# Substitutions in a minibinder against mRNA interferase

Target, mRNA interferase: MPEYKRGDVWLANLNPVTGSEQGRTRPVIIIQNEIANEYSPVVIIAAMTTTVGSQKYPTEVHVSAPEGGLRRDSVILLNQIRTIDKKRLIERWGRLSPKTMKKLDEALKISLGLVPL

Starting minibinder: MTLEERAAKAAKNPDGEDYDRVAEQIIDQFDDLIEAGAPDEEIERQIELIRSFYRAMRAAKEAQ

Here is the predicted structure of the unmutated complex.
């Protein structure tokens, strides 16, 4: 039985998208709570990219390969969160460390306006 | 050699020169099929190719 857990890295189909949204098929991180992970047909994810800008934003979390099964050093974009159908999840690559998930949680709170910058 | 055959070969050698390029090609082909509205059967075959590719790569790394 496939399991979907918070902190799992999955290759996912993010097409189609509009404007500045992160699209195409790429790795994502499950950020949804475990009850919803078990029972919901959808999952909440944050997109990842290997394109690193010159600026560092408080809503970004850097992850070094091979953490989470990543091939390349990557950036988690907590300003690119989406609810997607679980059918969009293709293959599980791994899971992020608890330390990385702590950083992700802080970036997510900032992104959602739950704490000040 | 077909993309499928190249993927199977490249997955067994994850440190090889071709690995990242082939990984990108099978993902790009999947994205192209989605954008083109390809039949479900063709899309499903490409998903299985991608899954097989990454599973073979993990098996190869564990053997090393």
């Amino acid at each position: 039985m496939p399991e979907y857990k918070r902190g799992d890295v999955w290759l996912a189909n993010l097409n189609p998208v509009t404007g500045s949204e992160q699209g195409r098929t790429r790795p994502v991180i499950i950020i949804q709570n475990e009850i919803a992970n078990e029972y919901s047909p959808v999952v909440i994810i944050a997109a990842m990219t290997t394109t690193v800008g010159s600026q560092k934003y408080p809503t970004e979390v850097h992850v070094s390969a091979p953490e989470g099964g990543l091939r390349r050093d990557s950036v988690i974009l907590l300003n690119q969160i989406r609810t997607i159908d679980k059918k969009r999840l293709i293959e599980r690559w791994g899971r992020l460390s608890p330390k990385t998930m702590k950083k992700l949680d802080e970036a997510l709170k900032i992104s959602l306006g739950l704490v000040p910058l | 050699m077909t993309l499928e055959e190249r993927a199977a070969k490249a997955a067994k050698n994850p440190d090889g020169e071709d690995y990242d390029r082939v990984a990108e090609q099978i993902i790009d082909q999947f994205d192209d099929l989605i954008e083109a509205g390809a039949p479900d059967e063709e899309i499903e075959r490409q998903i299985e190719l991608i899954r097989s590719f990454y599973r073979a790569m993990r098996a190869a790394k564990e053997a090393q």

Every structure and effect on binding described here came from computation, not experiment.

## D to G at position 31, Y to L at 54, R to T at 55

With these three substitutions, the binder was predicted to hold the target far less tightly than the starting design. In the binder's second helix, D31 had formed a salt bridge with target R24 and hydrogen bonds with target N15 and T25. In its third helix, Y54 had rested against target W93 and R55 had paired with target E91.

The new design could not be placed reliably. Removing two charges and an aromatic ring probably weakened both helices' grip, though the blame could not be divided.

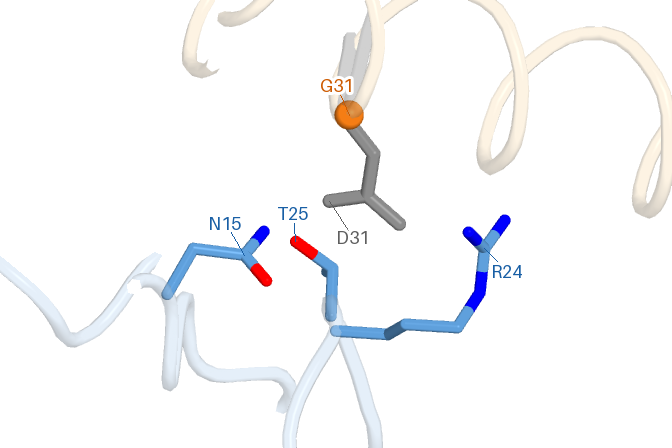
D to G at position 31, overlaid on the earlier pose near target N15, R24 and T25, with the old side chain gray, the new orange and the target blue. These views use one predicted model apiece and draw its polar contacts as dashes; a bond that most other predictions lack is treated as absent in the text.

## F to L at position 30, D to S at 31

Modelling suggested that this pair of substitutions would severely compromise binding, and it gave no trustworthy pose. Binder F30 had lain across target N13, T25 and I90, all on strands. Leucine is hydrophobic too but offers less surface, while serine can hydrogen-bond but lacks the charge that paired D31 with target R24. The starting design remained the running best.

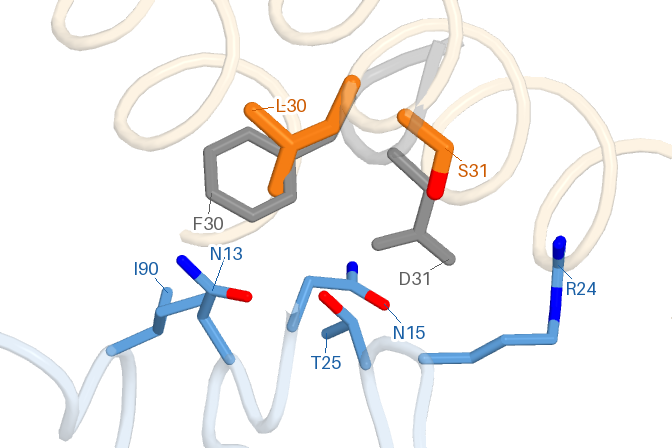
F to L at position 30 and D to S at 31, overlaid on the earlier pose near target N13, N15, R24, T25 and I90.

## P to I at position 14, Y to H at 19, D to S at 31

The prediction for these substitutions was much worse binding, with no dependable pose. Binder P14, in a loop, had hydrogen-bonded to target R71 through its backbone, and Y19, in the second helix, had leaned on the same arginine. Losing proline's rigidity and tyrosine's larger ring may have loosened that site, but the missing charge at position 31 could also have been responsible.

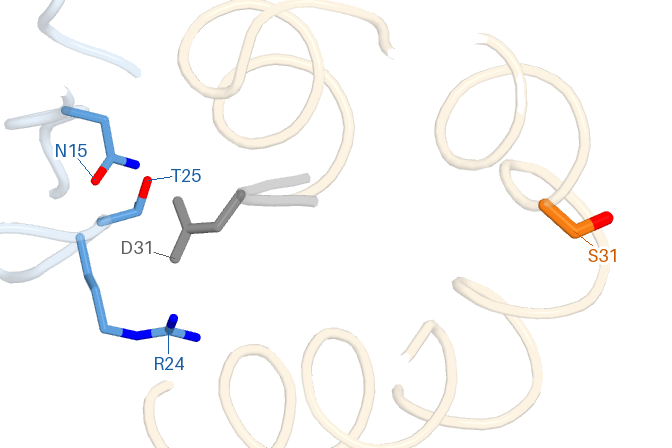
D to S at position 31, overlaid on the earlier pose near target N15, R24 and T25.

## P to E at position 14, Y to Q at 19, R to A at 58

Predicted affinity fell with these substitutions. Binder Q19 hydrogen-bonded to target R71 where the tyrosine had packed, but E14 lost proline's backbone bond and found no lasting partner, despite its negative charge. In the third helix, A58 gave up a salt bridge to target E91.

Elsewhere, binder D32 gained a salt bridge to target R24, and binder K61 no longer sat near the like-charged R71. These benefits apparently did not cover the losses.

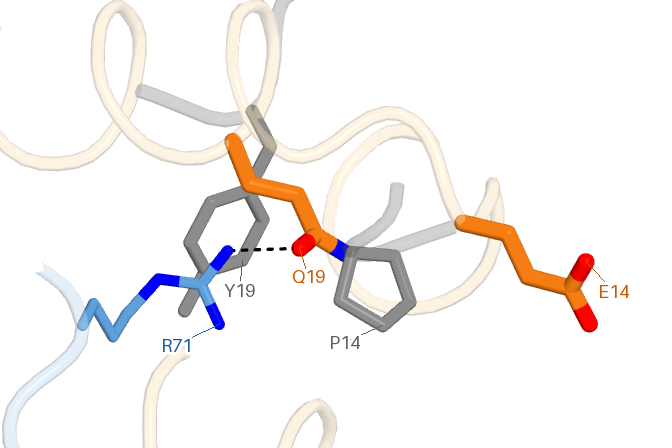
P to E at position 14 and Y to Q at 19, with target R71.

## Y to N at position 54, R to Q at 58

With N54 and Q58, the binder likely ranked far below the running best, and its placement was uncertain. Small, polar asparagine is a poor stand-in for a ring lying against target W93, and neutral glutamine cannot keep a salt bridge with target E91. This design alone could not separate the two effects.

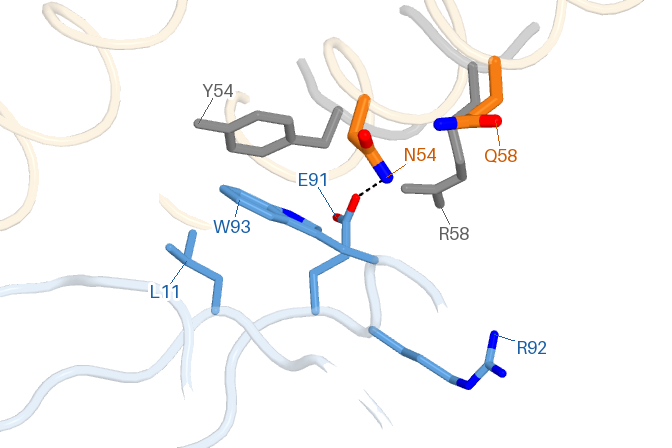
Y to N at position 54 and R to Q at 58, with target L11, E91, R92 and W93.

## P to Y at position 14, I to K at 27, F to W at 30

In the model, these substitutions left the binder attached far less tightly, without a reliable pose. Binder I27, in the second helix, had nestled against target L11 and T25, so lysine brought a charge to a largely nonpolar contact. Tryptophan may have fitted poorly where F30 met target N13, T25 and I90, and tyrosine could have reshaped the binder loop beside target R71.

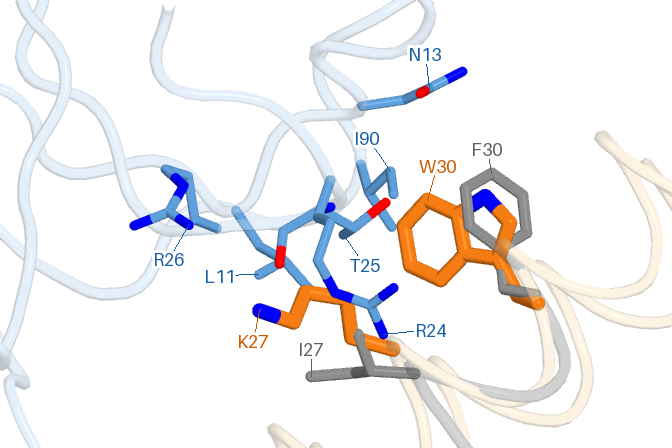
I to K at position 27 and F to W at 30, overlaid on the earlier pose near target L11, N13, R24, T25, R26 and I90.

## R to K at position 51, Y to V at 54

These third-helix substitutions were expected to impair binding badly, and no convincing pose emerged. Binder R51 had packed against target I90 and E91 and hydrogen-bonded to the backbone of I90. Lysine keeps the charge but lacks arginine's reach and flat, hydrogen-bonding tip. Valine was probably too short to replace Y54 against target W93.

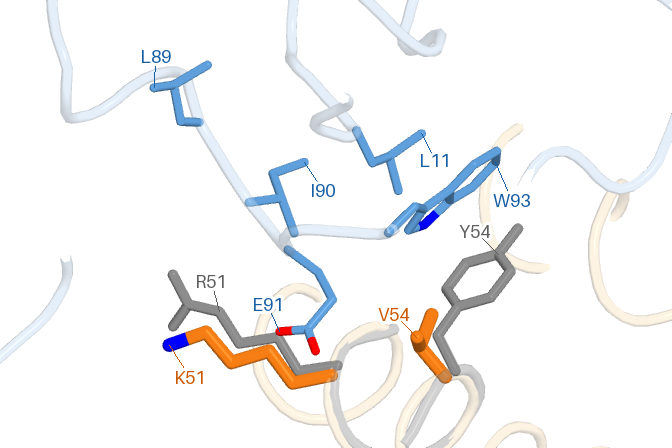
R to K at position 51 and Y to V at 54, overlaid on the earlier pose near target L11, L89, I90, E91 and W93.

## P to K at position 14, D to E at 31

With K14 and E31, the binder was predicted to bind much worse and could not be positioned with confidence. Glutamate preserves the negative charge, but its extra carbon may have disturbed the fit with target N15, R24 and T25. Lysine also put a positive charge where P14 had met target R71, so length at position 31 was only one possible cause.

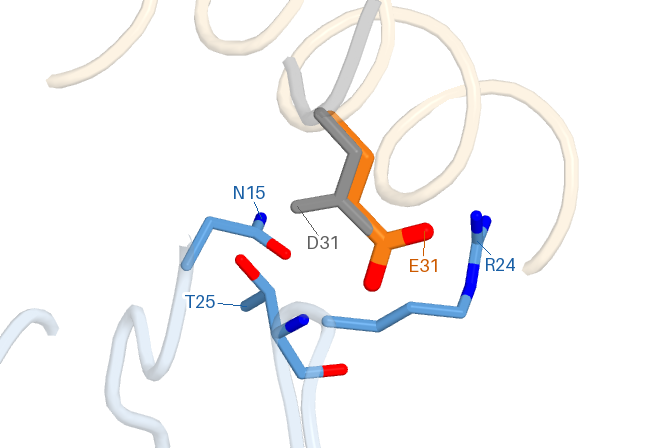
D to E at position 31, overlaid on the earlier pose near target N15, R24 and T25.

## F to V at position 30, D to E at 31, I to S at 34

Computed affinity dropped steeply with these second-helix substitutions, and the pose was unresolved. Binder I34 had only grazed target N13 and N15, so serine had little direct contact to lose. The likelier costs were valine's smaller footprint on target N13, T25 and I90, and the longer acid beside target R24.

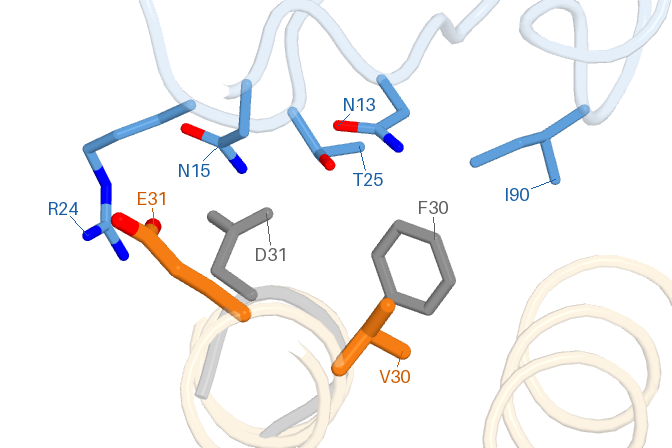
F to V at position 30 and D to E at 31, overlaid on the earlier pose near target N13, N15, R24, T25 and I90.

## Y to M at position 19, R to Q at 55

With M19 and Q55, the binder's predicted binding ranked below that of the running best, still the starting design. Methionine did not maintain the ring's contact with target R71, and binder P14 lost its bond there too. Glutamine merely brushed target E91, which R55 had held by both packing and charge.

Binder D31 switched a hydrogen bond from target N15 to N13, while binder E24 and D32 gained salt bridges to target R72 and R24, respectively. Again, new charge pairs did not seem to compensate.

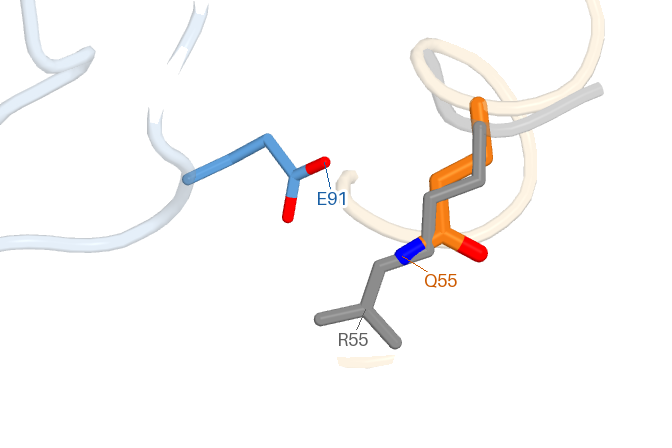
R to Q at position 55, with target E91.

## I to Q at position 34, R to F at 55, R to Y at 58

The binder appeared, by computation, to grip far less tightly with these substitutions, and it had no credible pose. Binder R55 and R58 had both formed salt bridges with target E91. Aromatic rings offer bulk but no positive charge, which probably left that acid poorly matched. Glutamine at 34 altered only a marginal contact with target N13 and N15.

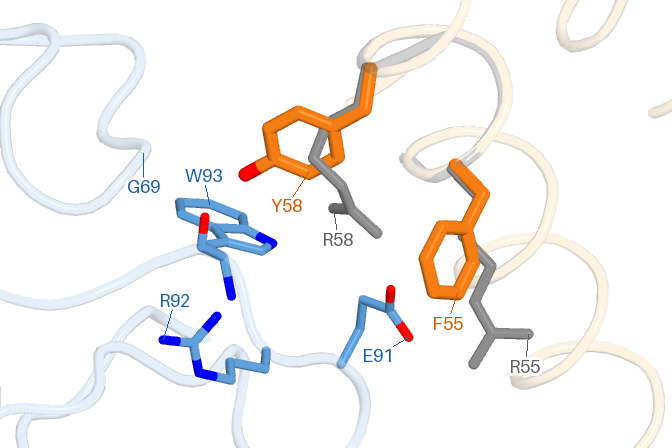
R to F at position 55 and R to Y at 58, overlaid on the earlier pose near target G69, E91, R92 and W93.

## P to L at position 14, I to K at 50, Y to S at 54

Binding was predicted to suffer heavily from these substitutions, with no reliable placement. Binder I50, in the third helix, had lightly touched target L11 and I90, unpromising neighbors for a charged lysine. Serine removed the ring that met target W93, and leucine may have loosened the binder loop that bonded to target R71.

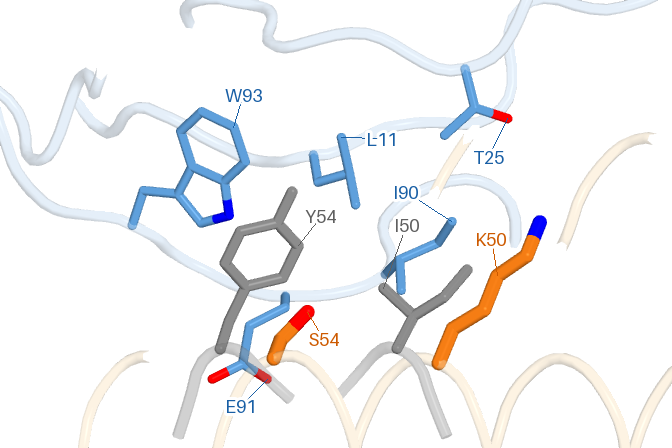
I to K at position 50 and Y to S at 54, overlaid on the earlier pose near target L11, T25, I90, E91 and W93.

## K to A at position 12, Y to F at 19, A to R at 56

With these substitutions, the binder was predicted to bind better, and this design became the running best. Binder F19 packed against target R71 as tyrosine had, suggesting that the ring mattered and the hydroxyl was dispensable.

Positions 12 and 56, in the first and third helices, made no persistent target contact before or after. Binder R55 even lost its packing against target E91, though it kept the salt bridge. The contacts did not explain the gain, and no single substitution could be credited.

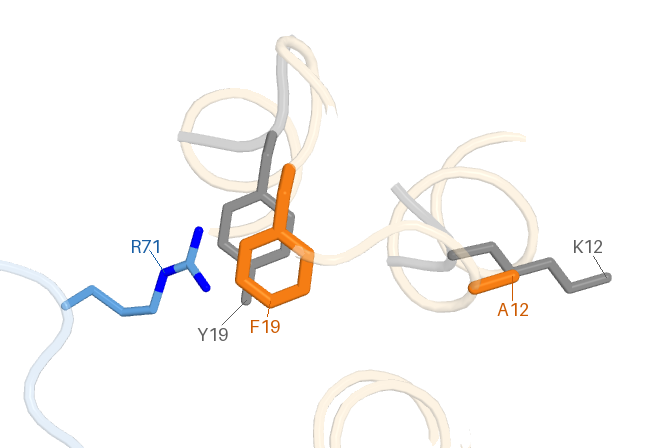
K to A at position 12 and Y to F at 19, with target R71.

## I to L at position 27, D to N at 31

Added to the new running best, these substitutions sharply lowered predicted affinity and left the pose in doubt. Asparagine resembles aspartate in size but cannot preserve the salt bridge that binder D31 made with target R24 while hydrogen-bonding to T25. Leucine branches differently from isoleucine and may have sat less snugly against target L11 and T25. Both were discarded.

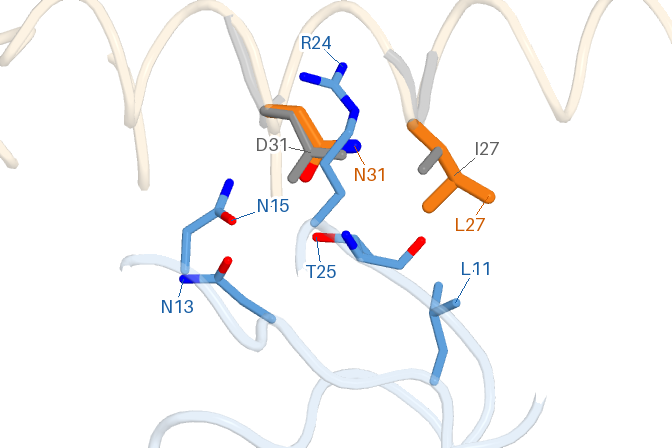
I to L at position 27 and D to N at 31, overlaid on the earlier pose near target L11, N13, N15, R24 and T25.

## E to D at position 24, R to Q at 58

With D24 and Q58, the binder likely ranked above the running best, and both substitutions were carried forward. In the second helix, binder E24 had lacked a steady partner, whereas the shorter D24 formed a salt bridge with target R72. Binder Q58 lost its link to target E91, while R55 regained its packing there.

The new bridge plausibly helped, although neither substitution was tested alone. Since Q58 was tolerated here, the earlier loss with N54 and Q58 more likely arose at position 54.

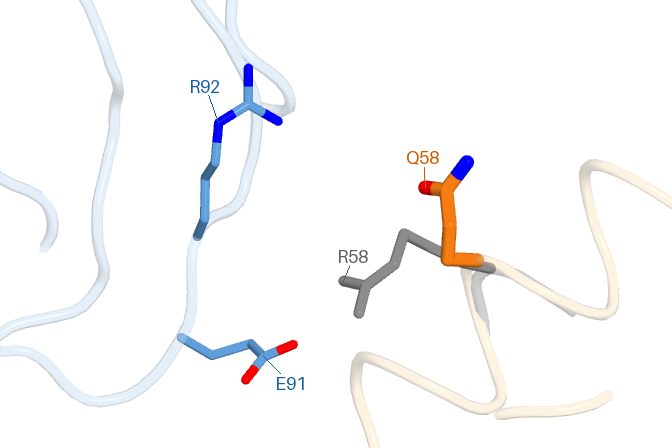
R to Q at position 58, with target E91 and R92.

## F to L at position 30, R to N at 55

With L30 and N55, the modelled binder held the target far less tightly than the running best. Leucine only skimmed target T25 and I90 and lost phenylalanine's contact with target N13. Asparagine scarcely reached target E91, and with binder R58 already replaced, that acid had lost both its salt bridges. The smaller side chains apparently weakened both helices' hold, and neither was kept.

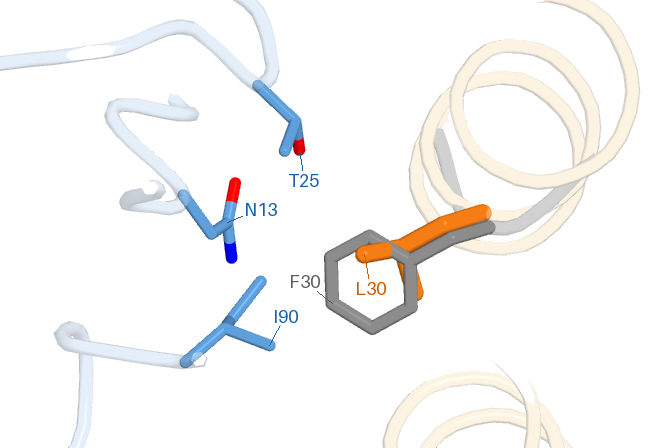
F to L at position 30, with target N13, T25 and I90.

## The best design and what the target favored

The best design overall carried K to A at position 12, Y to F at 19, E to D at 24, A to R at 56 and R to Q at 58. It had a confidently modelled interface and far better predicted binding than the start.

Final minibinder: MTLEERAAKAAANPDGEDFDRVADQIIDQFDDLIEAGAPDEEIERQIELIRSFYRRMQAAKEAQ

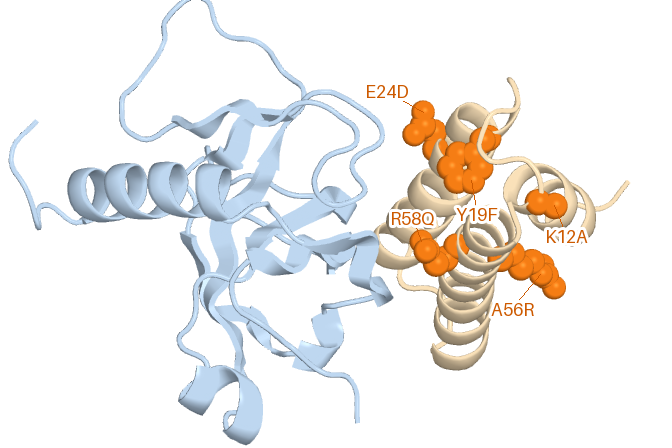
The final complex, with the target pale blue, the binder pale orange and the substituted side chains as orange spheres.

Because substitutions always came in groups, preferences at individual positions remained inferences. The predictions favored acids facing the target's loop arginines: binder D20 at R71, D24 at R72, and D28, D31 and D32 at R24. Binder D31 also hydrogen-bonded to target N15 and T25, and every design replacing it, even with glutamate or asparagine, fared far worse. Target R71 was best served by an aromatic ring at binder position 19 and the backbone of P14.

On the target's strands, the predictions favored hydrophobic side chains of particular shapes: binder I27 on L11 and T25, F30 across N13, T25 and I90, I50 on I90, and Y54 against W93. They also favored arginine at binder position 51, bonding to the backbone of target I90, and at 55, pairing with target E91, while R58 appeared expendable. The changes they argued against were shrinking F30 or Y54, putting lysine against the nonpolar patch, replacing P14, and neutralizing D31 or R55.